Student: The target is a response regulatory domain-containing protein.

Its sequence: MQEQRRVLVVGRDTDDMDTVTSTLEGSGYSVTGTLHDDIAIDLAASSEFDAILMADMTQKERTELRGEVLRKQPKIKVVQAEGPESVLTLLKQALR

The starting nanobody, numbered sequentially along its chain: EVQLVESGGGLVQAGGSLRLSCVASGIIISDRPMAWYRQPPGNERDWVATIEKKLTYYADSVKGRFTVSRDNAKNTLYLQMNSLEPEDTATYYCWDYKEKIWGQGTLVTVSS

The two are predicted to dock like this:
């Protein structure tokens, strides 16, 4: 059986979040999703995640969130989604 | 003017329960991301719990013992604290992620 990896998903759009969450949970990941960077930072400060997936963000937002999350969990894998179709492929690659 | 006012703190014996309230004014809290933090004496503020719409999130140290909720009709955020331990002693603060404001805090002291 595949180990259940814990993924933090941070985005901006509710429909994209629902799609990404359903896709990842359907592939066996434990997903925690939020639309707010500050919540993501709080979660990263308190709970361990194997990866953070960032979607629907500007480059400035991604850079800032990445920095904050890596301060809390230096070994977390950072995945930047280009669109919903690529999230599973990118996540599998990052977690290999 | 946006204000958050915490209440419900006090002295409680270990193993006891307490419910904190945070009454908001100047904003409508329904569906807003809001949190509880606490500051133990002589330490930095620590995140405790967050509510985002209907989803709730907890720090590992309080999972299973604390419950965050809100009553939209009263514009009030709650923190139900059960099975309290001396290390839960702190000033508890309400936080609104959008306005980035704190309440004034309410002191909880858990005695052994």
């Amino acid at each position: 059986m595949q180990e259940q990896r814990r993924v933090l998903v941070v985005g901006r759009d509710t429909d994209d979040m629902d799609t990404v969450t359903s896709t990842l949970e359907g592939s066996g990941y434990s997903v925690t999703g939020t639309l707010h960077d500050d919540i993501a930072i709080d979660l990263a400060a308190s709970s361990e995640f194997d990866a953070i997936l960032m979607a629907d963000m500007t480059q400035k937002e991604r850079t800032e969130l990445r920095g904050e999350v890596l301060r809390k969990q230096p070994k977390i894998k950072v995945v930047q989604a280009e669109g919903p179709e690529s999230v599973l492929t990118l996540l599998k690659q990052a977690l290999r | 003017e946006v204000q958050l006012v915490e209440s419900g703190g006090g002295l409680v014996q270990a193993g006891g329960s307490l419910r904190l309230s945070c009454v908001a004014s100047g904003i409508i809290i329904s569906d807003r991301p809001m949190a509880w933090y606490r500051q133990p004496p002589g330490n930095e503020r620590d995140w405790v719990a967050t509510i985002e719409k209907k989803l709730t999130y907890y720090a590992d140290s309080v999972k299973g013992r604390f419950t965050v909720s809100r009553d939209n009709a009263k514009n009030t955020l709650y923190l139900q604290m059960n099975s309290l331990e001396p290390e839960d002693t702190a000033t508890y603060y309400c936080w609104d992620y959008k306005e980035k404001i704190w309440g004034q805090g309410t002191l909880v002291t858990v005695s052994s």

Tutor: All structures and binding outcomes here are computed predictions, not experimental measurements.

Student: The first design makes the change Y97E in CDR3. The binder's Tyr97 rests against the target's Asp38 and Ile39 and hydrogen bonds to Asp42. What happens?

Tutor: Predicted binding is weaker, so the starting design remains the parent. The variant cannot be placed reliably on the target. Glutamate probably suffers both from lacking the ring and from bringing a negative charge toward the aspartates.

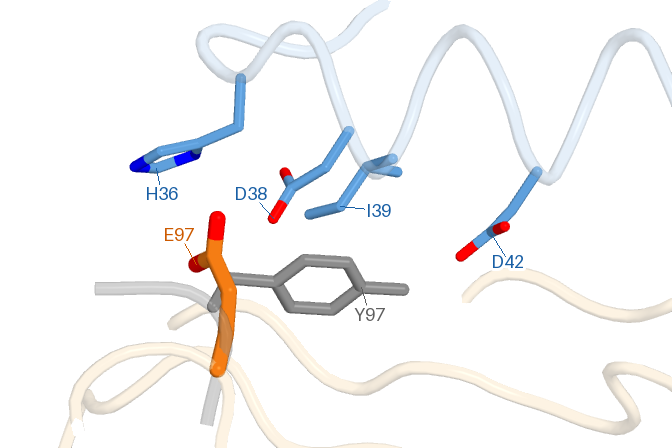
Y97E, with the old side chain gray, the new one orange, and target residues His36, Asp38, Ile39 and Asp42 blue. In every panel, a dashed line is a polar contact in that particular model; the discussion ignores those that don't recur across predictions.

Student: What about K98D, next door in CDR3? Lys98 has no lasting contact with the target.

Tutor: This design outperforms the parent in silico and takes its place. Asp98 gains a hydrogen bond to the target's His36. That bond is the likely benefit, and a short carboxylate is a natural partner for histidine.

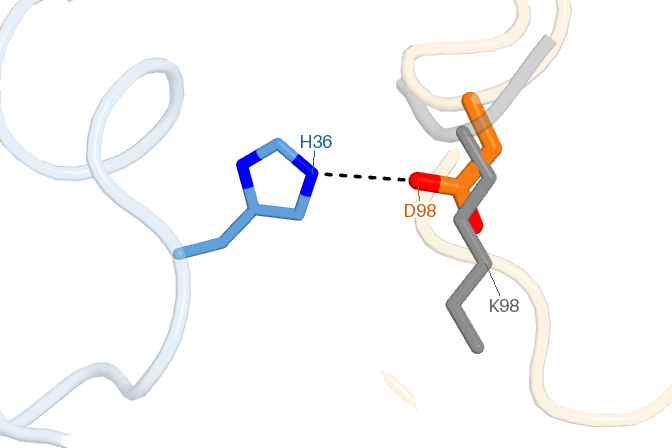
K98D beside the target's His36.

Student: E52M and Y57L come together in CDR2. Glu52 hydrogen bonds to the target's Thr34 and touches Ile39. Tyr57 lies against the target's Thr32, Ile39 and Leu43 and bonds to the Gly33 backbone. How does the pair fare?

Tutor: It is far inferior by the score and is dropped. No dependable binding arrangement emerges. Losing the hydrogen bonding groups, the aromatic surface or both could be responsible, but the changes cannot be judged separately.

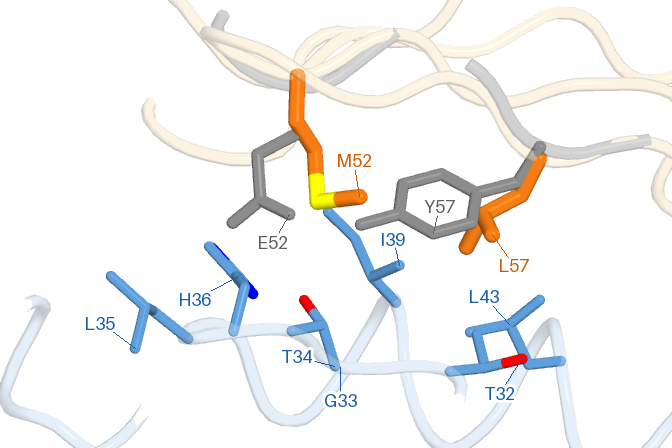
E52M and Y57L laid onto the parent's pose, near target residues including Thr32, Gly33, Thr34, Ile39 and Leu43.

Student: And Y97K? In this parent, Tyr97 touches the target's His36, Asp38 and Ile39 and still bonds to Asp42.

Tutor: Predicted binding is much weaker, with no trustworthy placement, so tyrosine stays. A positive charge might seem suited to the aspartates, but a flexible lysine apparently cannot replace a flat ring tipped with a hydroxyl.

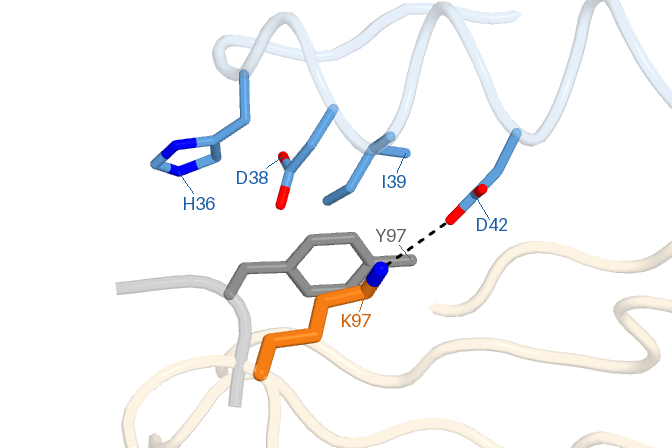
Y97K with the target's His36, Asp38, Ile39 and Asp42.

Student: Y97L replaces the same tyrosine, with those same contacts, by a nonpolar residue. What follows?

Tutor: It underperforms in silico and is set aside. Its position on the target is uncertain, but the result suggests that hydrophobicity alone is insufficient. Leucine has neither the ring's shape nor a hydroxyl to offer the target's Asp42.

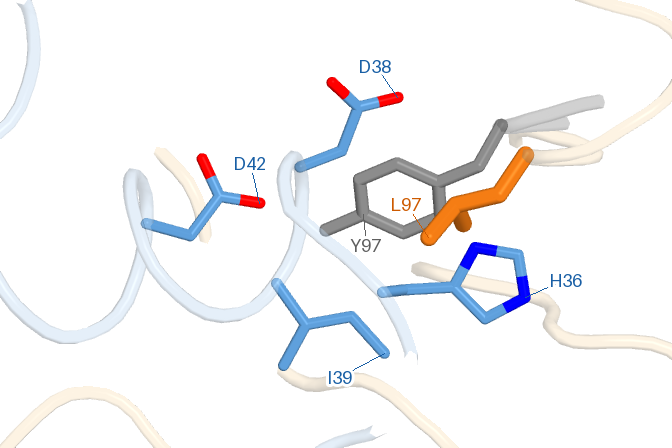
Y97L among target residues His36, Asp38, Ile39 and Asp42.

Student: Y57F is paired with A59L in CDR2. Tyr57 covers the target's Thr32, Ile39 and Leu43 and bonds to the Gly33 backbone, while Ala59 grazes the target's Ser46. What is the result?

Tutor: The design is superior by the score, and both changes carry forward. Phe57 keeps the packing without the hydrogen bond, and Leu59 still only grazes Ser46. The binder's Asp60 also loses a backbone hydrogen bond to that serine. The hydroxyl at 57 therefore looks dispensable, though these contacts do not explain the gain or show which change supplies it.

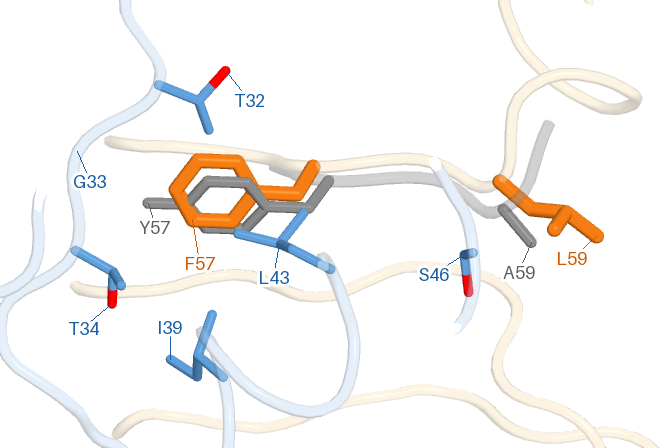
Y57F and A59L near target residues including Thr32, Gly33, Ile39, Leu43 and Ser46.

Student: How about E52P with Y97F? Glu52 touches the target's Thr34 and Ile39, bonding to Thr34 and the Leu35 backbone. Tyr97 sits against the target's Asp38, Ile39 and Asp42, bonding to the last.

Tutor: The pair underperforms by a wide margin in silico, and neither is kept. There is no reliable model of the complex. Both changes remove hydrogen bonding groups, and proline may also distort CDR2, so the loss cannot be pinned on the tyrosine's hydroxyl alone.

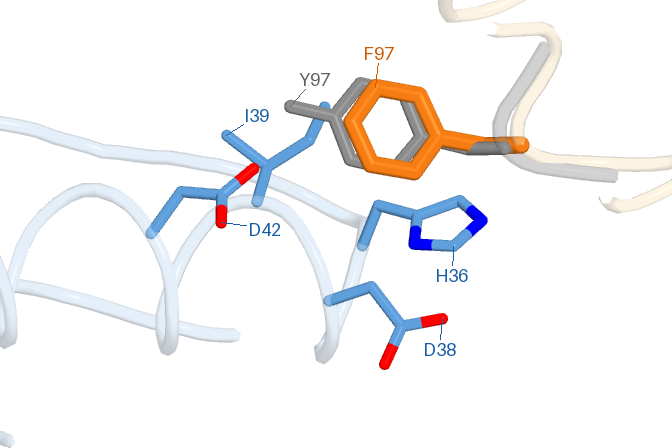
Y97F laid onto the parent's pose, with the target's His36, Asp38, Ile39 and Asp42.

Student: Another design combines L59D and Y97E. Leu59 brushes the target's Ser46, and Tyr97 has the contacts just described. How does it compare?

Tutor: Predicted binding is far weaker, and the parent stands. The binder finds no convincing placement. Y97E was already unfavorable alone, probably in part because the target helix is acidic, and whatever L59D adds is unresolved.

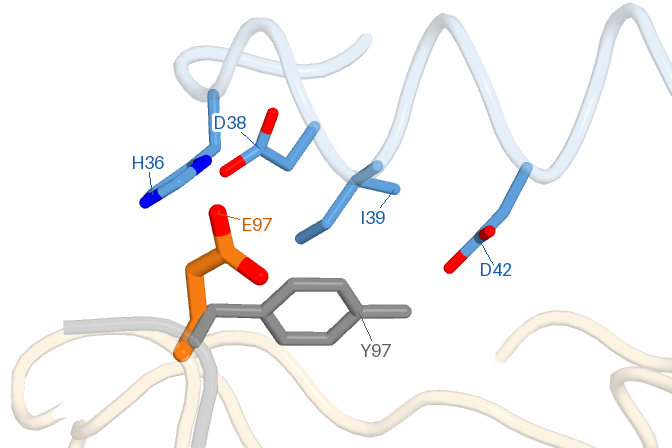
Y97E superimposed on the parent's pose, beside the target's His36, Asp38, Ile39 and Asp42.

Student: What do T50V and F57L do together in CDR2? Thr50 leans on the target's Ile39, and Phe57 spans the target's Thr32, Ile39 and Leu43.

Tutor: By the score this design is greatly inferior, so it is discarded. Its contacts cannot be read with confidence. Leucine may be too small to cover the patch under the ring, although this pair alone cannot tell the changes apart.

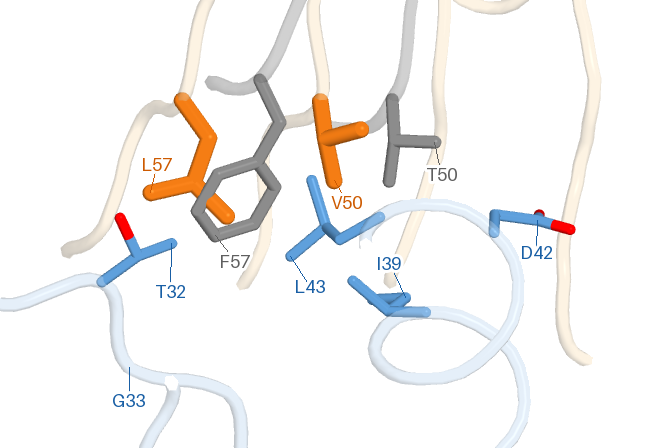
T50V and F57L with the target's Thr32, Gly33, Ile39, Asp42 and Leu43.

Student: Then comes K53N in CDR2 with D98S in CDR3. Lys53 only just reaches the target's Thr14, and Asp98 bonds to the target's His36. What is predicted?

Tutor: Predicted binding weakens, and the parent is retained. Neither Asn53 nor Ser98 holds a contact with the target. Losing the His36 bond is a plausible cause that agrees with K98D, but K53N may contribute.

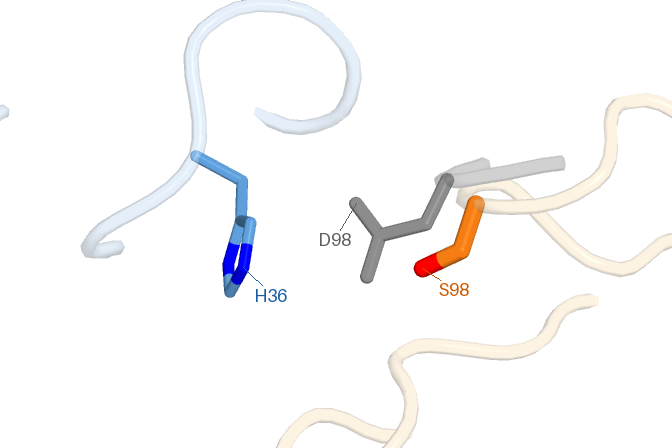
D98S beside the target's His36.

Student: I28S changes a CDR1 residue that has no regular contact with the target. How does it do?

Tutor: It is about level with the parent by the score and is not adopted. Ser28 does not engage the target either, which probably explains the indifference.

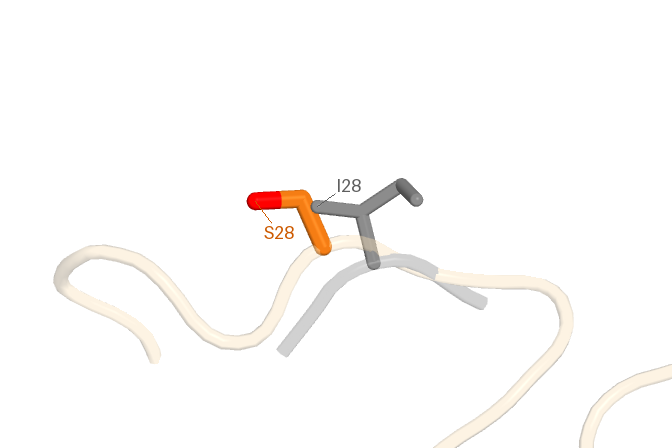
I28S, with no target residue near enough to draw.

Student: What about T50V alone, where the threonine meets the target's Ile39?

Tutor: Predicted binding is essentially unchanged, and Thr50 stays. Valine, similar in shape, still meets Ile39. In the binder's framework, Trp47 gains hydrogen bonds to the target's Ser46 and Asp42 backbone, while Asp60 loses one to the target's Ser47. This tolerance points to F57L as the likelier cause of the earlier pair's large loss.

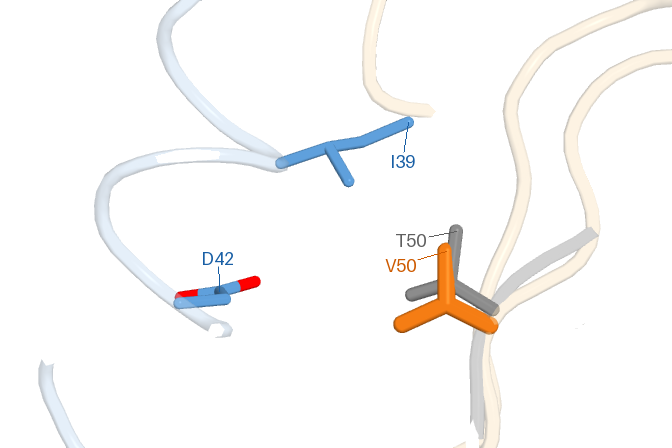
T50V with the target's Ile39 and Asp42.

Student: E99L is in CDR3, where Glu99 has no stable partner on the target. What happens?

Tutor: Predicted binding is stronger, and this design becomes the parent. Leu99 has no stable partner either, so the contacts offer no explanation. Removing a negative charge from a loop that faces an acidic helix might help, but that is conjecture.

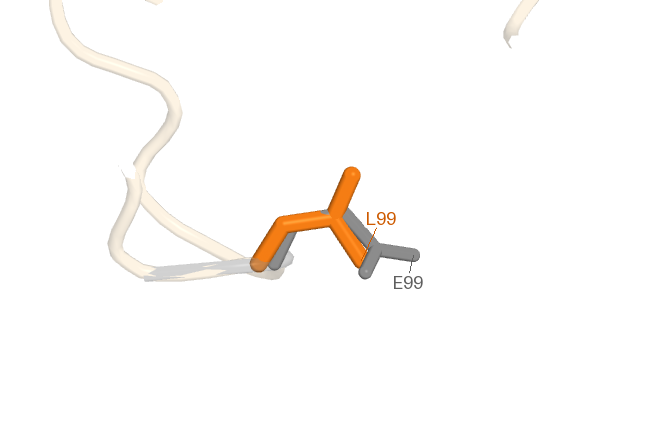
E99L, with no target residue close enough to show.

Student: And L55T in CDR2? Leu55 makes only glancing contact with the target's Gly33.

Tutor: It outperforms the parent in silico and is carried forward. Thr55 has no persistent target contact, and the binder's Tyr97 stops packing against the target's Asp42 while keeping its hydrogen bond. The contacts leave this gain unexplained.

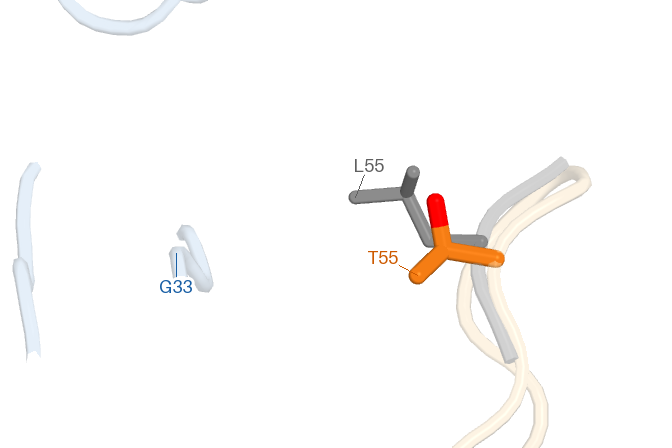
L55T beside the target's Gly33.

Student: M34L alters CDR1, where the binder's Met34 makes no consistent contact with the target. What is the outcome?

Tutor: The two designs perform about equally in silico, so Met34 remains. Leucine also stays out of the interface, and the swap between nonpolar residues seems tolerated.

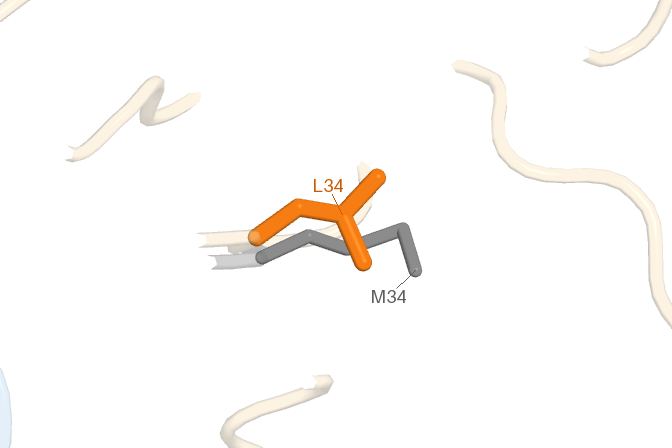
M34L, with no target residue within drawing range.

Student: How does F57H with L99R fare? Phe57 lies across the target's Thr32, Ile39 and Leu43, while Leu99 has no settled contact.

Tutor: It is inferior by the score, and neither change is kept. His57 touches only the target's Leu43, and Arg99 finds no lasting partner. The smaller, more polar ring probably covers this largely nonpolar patch less well, though arginine may share the blame.

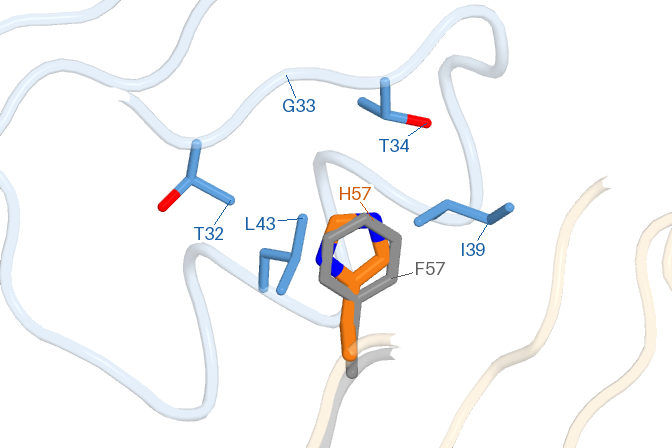
F57H with the target's Thr32, Gly33, Thr34, Ile39 and Leu43.

Student: Which design is best overall?

Tutor: The one carrying L55T, Y57F, A59L, K98D and E99L. Its predicted binding is far stronger than the starting design's, and its interface is modelled with confidence.

Its sequence: EVQLVESGGGLVQAGGSLRLSCVASGIIISDRPMAWYRQPPGNERDWVATIEKKTTFYLDSVKGRFTVSRDNAKNTLYLQMNSLEPEDTATYYCWDYDLKIWGQGTLVTVSS

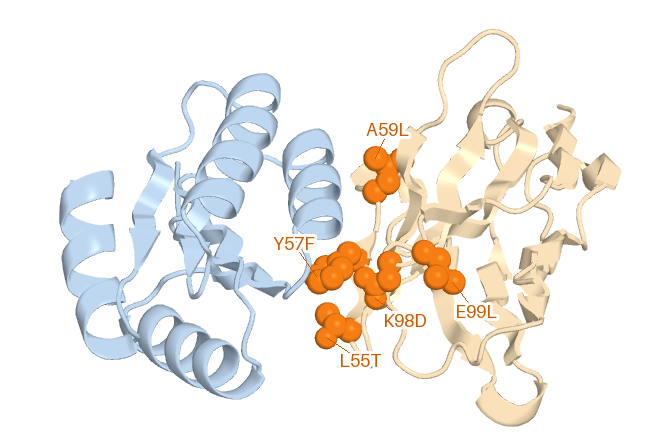
The final complex, with the target pale blue, the binder pale orange and side chains that differ from the start as orange spheres.

Student: What does this target want from a binder?

Tutor: The predictions favor aromatic rings around the target's Ile39, with polar partners alongside. At binder position 57, phenylalanine covers the target's Thr32, Ile39 and Leu43 without needing a hydroxyl. At 97 they favor tyrosine, which lies against the target's His36, Asp38 and Ile39 and bonds to Asp42. At 50, either threonine or valine fits against Ile39.

They also favor aspartate at 98 for its bond to the target's His36. Glu52, bonding to the target's Thr34 and Leu35 backbone, looks worth keeping, although it was only replaced in paired changes. Other contacts in the best model were never varied: the binder's Pro33 rests on His36, Tyr37 bonds to Asp42, Trp47 lies against Asp42 and Ser46, and Lys100 forms a salt bridge with Asp38.

Away from these contacts, the predictions prefer Thr55 and Leu99 in the binder, for unclear reasons. They disfavor either charge or leucine at 97 and, on the evidence of paired changes, leucine or histidine at 57 and the loss of the carboxylates at 52 and 98.